Biochemist: The target is the plasmid pRiA4b Orf3-like domain-containing protein from Gammaproteobacteria.

Target sequence: MIQILKVKLLSGIHAREDWECTFEVPTDWDLVDLHLSIQKLVDFDNDHLFEFYIGNTELSHERQLFMCDEDSIEDTSIAEILELMKGKKKLFYMFDYGDSWRFQISKSRKKPYAVDPNVEYPVMLTETGTKPEQYPGWDDDWDDD

Starting minibinder: KKYPYTPRSRERLKEFLKRIEELAPKMSEEDRERLEEKARQVERGELSFDFFARVVHQVYFSL

The two are predicted to dock like this:
Amino acid sequence: MIQILKVKLLSGIHAREDWECTFEVPTDWDLVDLHLSIQKLVDFDNDHLFEFYIGNTELSHERQLFMCDEDSIEDTSIAEILELMKGKKKLFYMFDYGDSWRFQISKSRKKPYAVDPNVEYPVMLTETGTKPEQYPGWDDDWDDD
Amino acid sequence: KKYPYTPRSRERLKEFLKRIEELAPKMSEEDRERLEEKARQVERGELSFDFFARVVHQVYFSL
Repeated sequence: MIQILKVKLLSGIHAREDWECTFEVPTDWDLVDLHLSIQKLVDFDNDHLFEFYIGNTELSHERQLFMCDEDSIEDTSIAEILELMKGKKKLFYMFDYGDSWRFQISKSRKKPYAVDPNVEYPVMLTETGTKPEQYPGWDDDWDDD
Repeated sequence: KKYPYTPRSRERLKEFLKRIEELAPKMSEEDRERLEEKARQVERGELSFDFFARVVHQVYFSL
């Protein structure tokens, strides 16, 4: 089954503008696949550690963690982690513990539908705002000094 | 060295050492010494900055 998801940038060392997109993804994919999908959609280099977590807010002390080097990251499907978002629980994705890129992932109201065998997933459907730059160039340093 | 100590890692390490100093009143001397030793491991290329940063993140959320 295909689910439409939204990923929204919340914060990061170089996050200056809003960014979000909606995309199609198979629900039987695991959290590694979800991570790789987001990296492709945001155009990051997939060069750091990451985690997913379930909590009431992005900074909640109480949270259910899925760290990139634990078995749960490959043993949990997108369908399964979406079931954990019931009630006030939300899904967050953090990439790069140094630069602290944080995103919220949410589910579309549209019902899941069949996989199209001729399509490569993820498929971006919409994009709003400006993609963050993971590594801004030297020219982005301002002359405040 | 297993983990190259780059100019970017050096800059980021300095920032994280300041963060550790801000957290010091809330952490044990043992935890502070452990984090400082891990920072030296990053400088020596024995630990990646990413793994060090994760440890700092975990300590922050445990305080």

Structural biologist: All structures and binding outcomes here are computed predictions, not laboratory measurements.

Biochemist: The first step changes the binder's R to Q at position 12, D to N at position 50 and S to N at position 62. What happens?

Structural biologist: Predicted binding is reduced, so the starting design remains the incumbent. N50 replaces a like-charge encounter with target D96 by a hydrogen bond. However, Q12 only hydrogen-bonds to target D99, whereas R12 forms a salt bridge there and bonds to the G98 backbone. That loss may outweigh the gain. Position 62 makes no lasting contact.

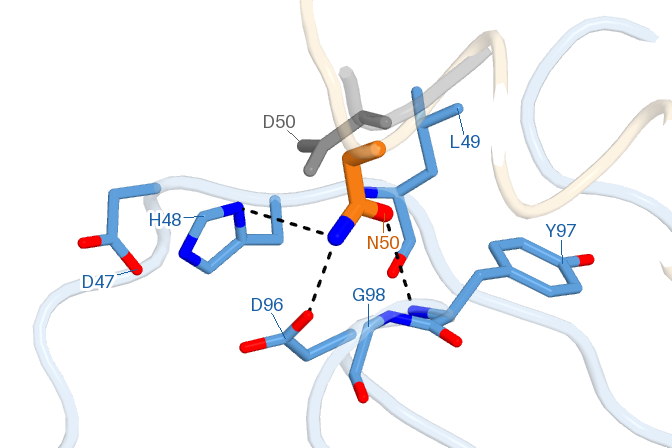
D to N at position 50, with the old side chain gray, the new one orange, and target D47, H48, L49, D96, Y97 and G98 blue. Here and below, any dashes link polar atoms that lie close in one sampled model; the discussion ignores those that don't recur across predictions.

Biochemist: What about A to K at position 53, R to K at position 54 and F to M at position 61?

Structural biologist: That variant is far less likely to bind, by the model. The original residues, all in helix 3, touch target L49, Y97, L59 and R63, with a salt bridge to D69. The variant cannot be placed reliably, so its contacts are unknown.

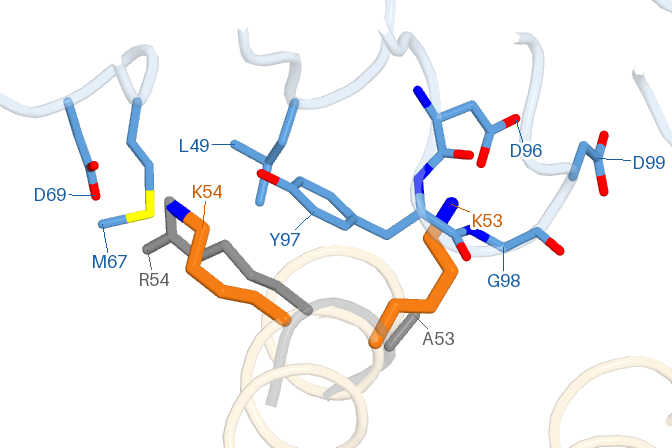
R to K at position 54 and A to K at position 53, overlaid on the earlier pose near target L49, D69 and Y97.

Biochemist: And V to S at position 55?

Structural biologist: It is expected to help, and this becomes the incumbent. Neither side chain steadily touches the target. Further along helix 3, F61 gains packing against target H61, so the effect may be indirect.

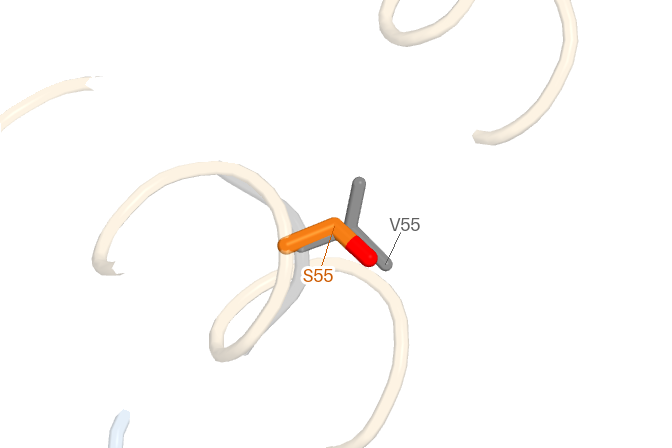
V to S at position 55, with no target residue near enough to draw.

Biochemist: Next come K to Q at position 1, E to R at position 15 and E to A at position 36.

Structural biologist: Predicted binding is improved, and all three carry forward. Positions 1 and 36 stay off the interface. In helix 1, R15 grazes target I13 where E15 has no steady contact, and R12 gains a salt bridge to target D96. A more positive helix may suit this acidic loop, but no mutation is tested separately.

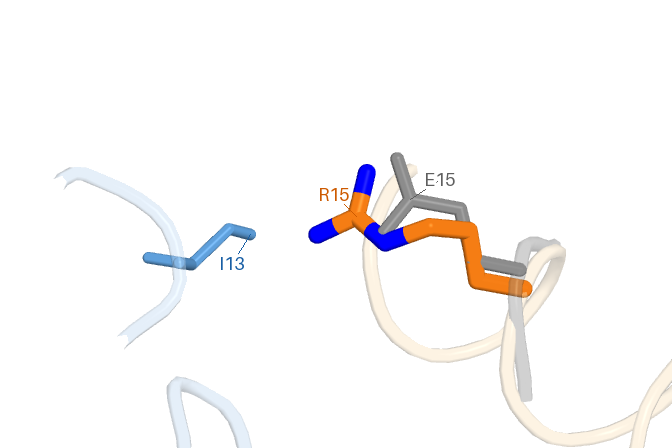
E to R at position 15, beside target I13.

Biochemist: How about R to Y at position 8, R to I at position 19 and R to F at position 34?

Structural biologist: The step is predicted to be beneficial, giving a new incumbent. Where R8 rests against target Y135, Y8 also packs with H48 and W138 and hydrogen-bonds to H48. A ring plausibly suits that aromatic cluster, although positions 19 and 34 could contribute without touching the target. Binder H57 trades a hydrogen bond to target E51 for one to the Y97 backbone, and binder R12 loses its bridge to target D96.

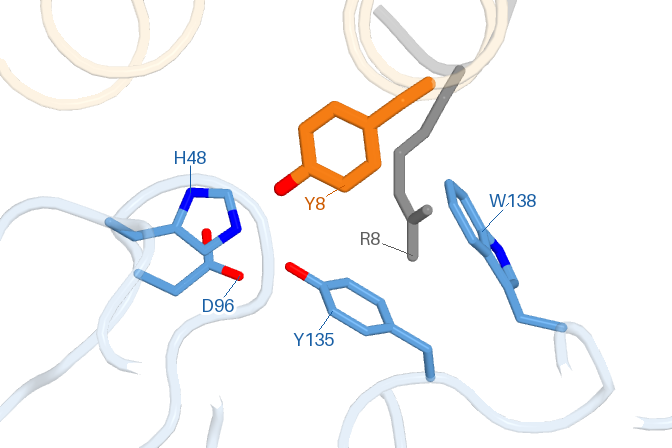
R to Y at position 8, among target H48, D96, Y135 and W138.

Biochemist: What does F to M at position 61 do alone?

Structural biologist: It is expected to hurt, and is dropped. M61 keeps the backbone hydrogen bond to target H61 but loses the ring's packing against L59, H61 and R63. A flexible chain seems to cover that surface less well.

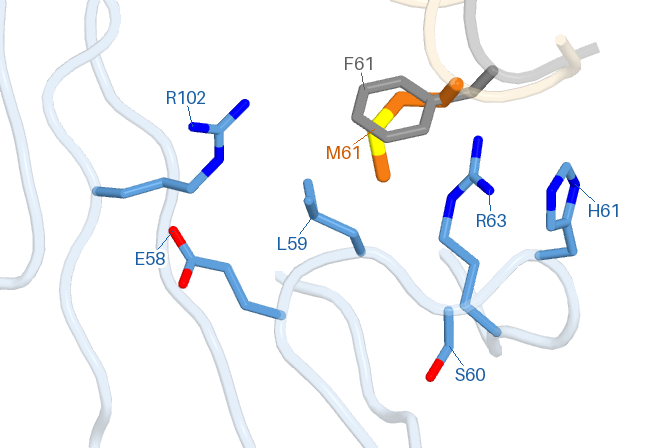
F to M at position 61, near target L59, H61 and R63.

Biochemist: Take R to H at position 12, F to W at position 16 and H to Y at position 57.

Structural biologist: Predicted binding is sharply reduced. H12 only brushes target D99, losing the salt bridge, while W16 still lies against target G98. Y57 reaches target M94, S100 and R102 but gives up the bond to the Y97 backbone. Binder Y8 and R15 also lose contacts, and the gains apparently fail to compensate.

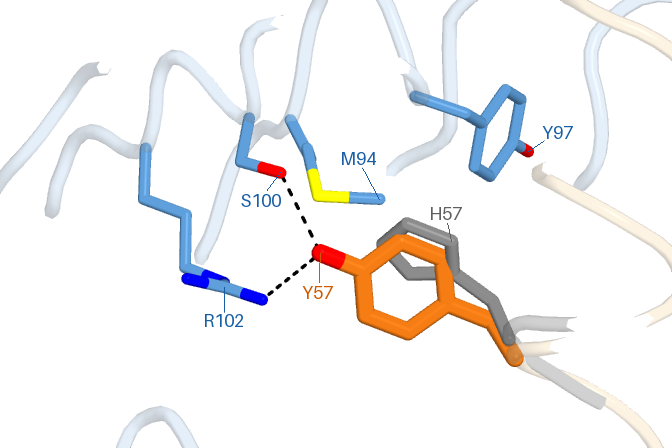
H to Y at position 57, with target M94, Y97, S100 and R102.

Biochemist: What follows from Y to N at position 8, R to D at position 15 and F to V at position 51?

Structural biologist: Together they are predicted to be deleterious. N8 merely skims the target's aromatic cluster, and V51 hardly reaches target L49, which F51 packs against. In the incumbent, R15 bonds to the target's G98 backbone and pairs with D99. D15 does neither, and brings negative charge toward an acidic loop.

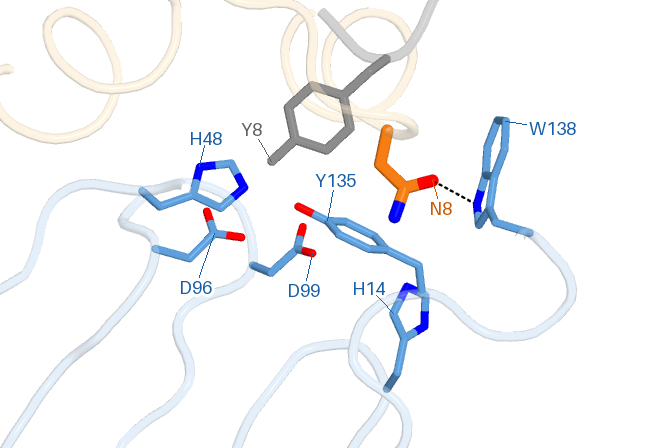
Y to N at position 8, near target H48, Y135 and W138.

Biochemist: And F to Q at position 16, D to W at position 50 and F to I at position 51?

Structural biologist: By the model, this design is much less likely to bind. The old residues sit against target G98, H48 and L49, but no dependable arrangement emerges for the new ones. Tryptophan may crowd its site, though that is only a guess.

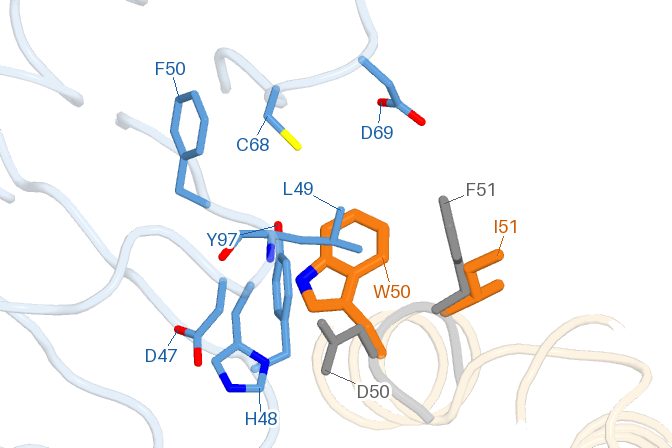
D to W at position 50 and F to I at position 51, overlaid on the earlier pose near target H48, L49 and Y97.

Biochemist: What about F to Q at position 16 by itself?

Structural biologist: Predicted binding is reduced. F16 lies against target G98, whereas Q16 only grazes Y97 and G98, and binder H57 loses its bond to the target's Y97 backbone. Glycine leaves the backbone exposed, which may suit a nonpolar partner.

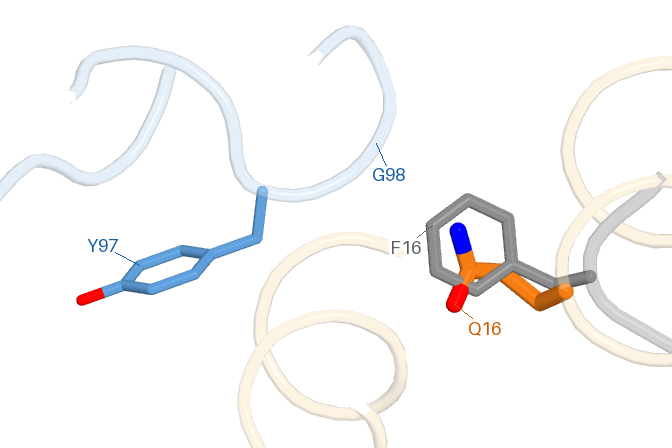
F to Q at position 16, beside target Y97 and G98.

Biochemist: And R to F at position 54?

Structural biologist: That is expected to hurt badly. F54 preserves packing with target M67 and Y97 but cannot form the salt bridge to D69, suggesting that the charge matters. Binder F61 also loses contact with target L59.

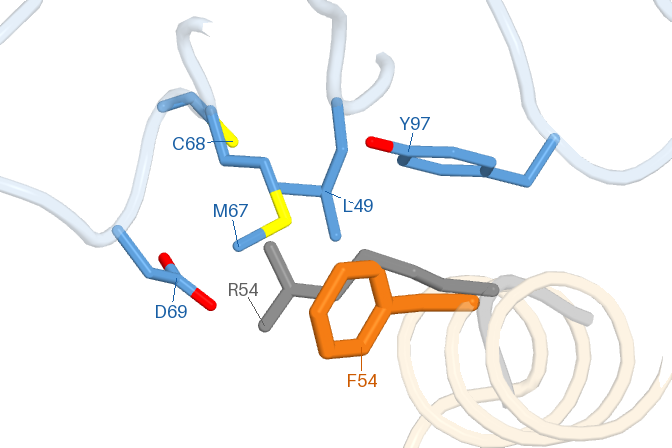
R to F at position 54, with target M67, D69 and Y97.

Biochemist: How does K to A at position 18 fare?

Structural biologist: It is predicted to be roughly neutral, so the incumbent stays. Neither residue at this helix 1 site makes lasting contact with the target.

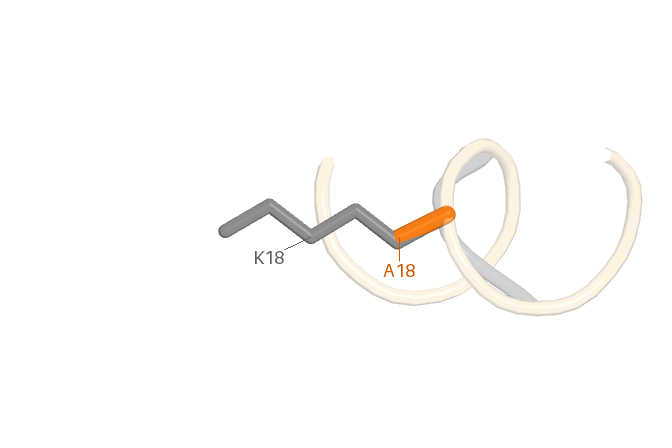
K to A at position 18, with no target residue within drawing range.

Biochemist: Consider R to Y at position 15, F to L at position 16 and A to W at position 53.

Structural biologist: The combination is predicted to be strongly deleterious. Y15 keeps contact with target I13 but loses arginine's polar links to G98 and D99. L16 still touches target G98, and W53 spreads from target Y97 onto G98, while binder F49 loses its contact there. Lost charge and crowding are both plausible causes.

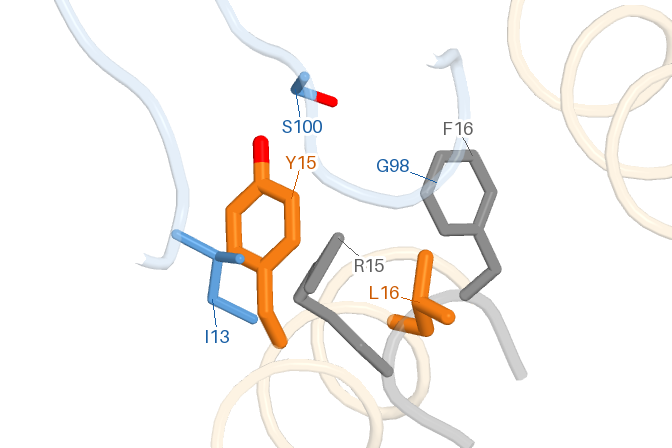
R to Y at position 15 and F to L at position 16, with the old binder overlaid on the new pose near target I13, G98 and S100.

Biochemist: What of Y to R at position 8, K to R at position 38 and F to Y at position 61?

Structural biologist: Predicted binding is about unchanged, and the incumbent stands. R8 retains only Y135 of the target's aromatic cluster, while Y61 preserves the ring's packing and adds a hydrogen bond to target R102. These effects may cancel. Position 38 stays off the interface, and binder R12 switches its salt bridge from target D99 to D96.

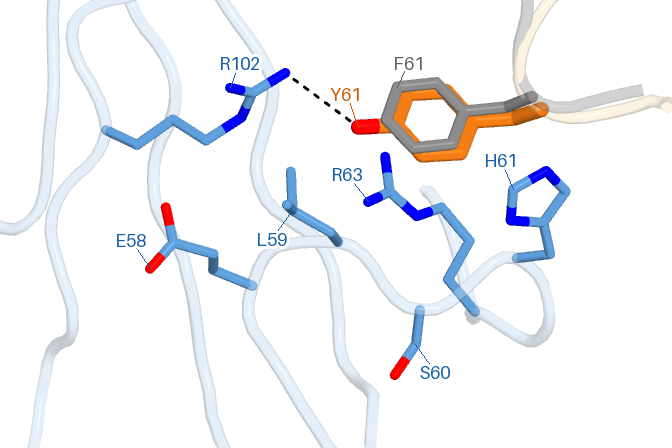
F to Y at position 61, near target L59, H61, R63 and R102.

Biochemist: And R to L at position 15, D to P at position 50 and R to E at position 54?

Structural biologist: Binding becomes far less likely, by the model. With no trustworthy placement, the new contacts are unknown. The step removes arginines paired with target D99 and D69, and proline replaces a hydrogen-bond partner of target H48, perhaps also disturbing helix 3.

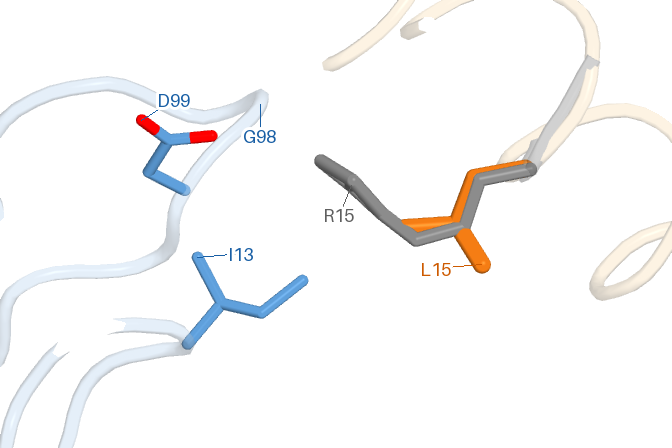
R to L at position 15, overlaid on the earlier pose beside target I13, G98 and D99.

Biochemist: What happens with Y to S at position 8, R to Y at position 12 and H to S at position 57?

Structural biologist: They are expected to hurt. S8 leaves the target's aromatic cluster, and Y12 meets target D99 through packing and a hydrogen bond instead of a salt bridge. S57 still touches target Y97 but no longer bonds to its backbone. Any of these losses could contribute.

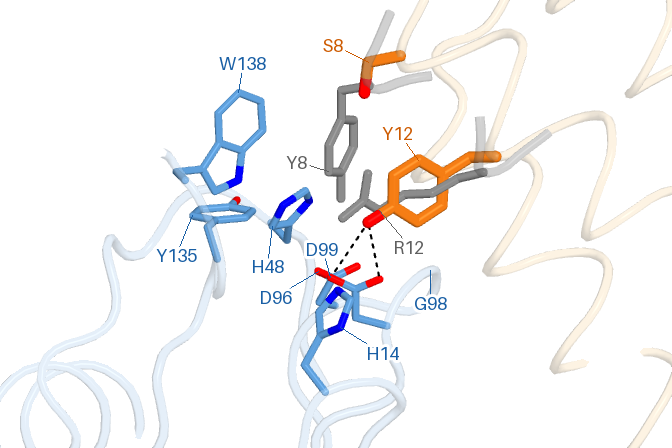
R to Y at position 12 and Y to S at position 8, near target H48, D99, Y135 and W138.

Biochemist: Which design comes out best?

Structural biologist: The incumbent from step five, whose predicted binding is greatly improved over the start. It combines the mutations of steps three to five, carrying Q1, Y8, R15, I19, F34, A36 and S55.

Final sequence: QKYPYTPYSRERLKRFLKIIEELAPKMSEEDREFLAEKARQVERGELSFDFFARSVHQVYFSL

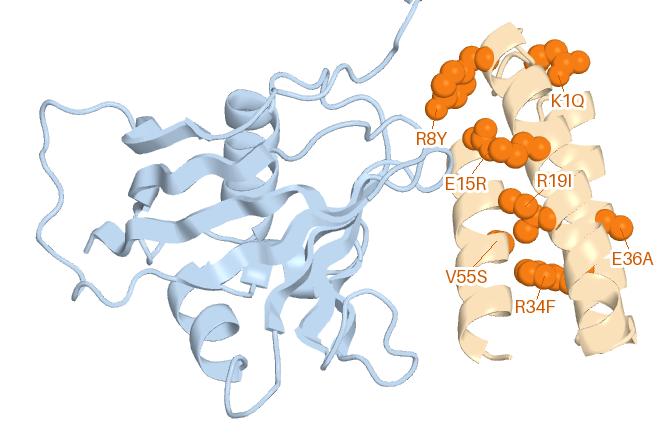
The final complex, with the target pale blue, the binder pale orange and side chains that differ from the start as orange spheres.

Biochemist: So what does this target want from a binder?

Structural biologist: The predictions favor helices 1 and 3 presenting arginines to the target's acidic loops. The clearest case is R54 facing target D69. Support for R12 and R15 near target D99 comes from combined mutations.

They also favor rings for packing: F16 against target G98, and F61, or possibly tyrosine, against target L59, H61 and R63. Y8 suits target H48, Y135 and W138, although arginine there is tolerated in one combination. Binder F49, D50, F51, A53 and H57 complete the surface over target H48, L49, Y97 and G98, and serine is preferred to valine at position 55 despite making no steady contact.

The predictions argue against removing the salt-bridging arginines or replacing F16 with glutamine or F61 with methionine. More tentatively, they disfavor small residues at position 8, bulky ones at position 53, and tryptophan or proline at position 50.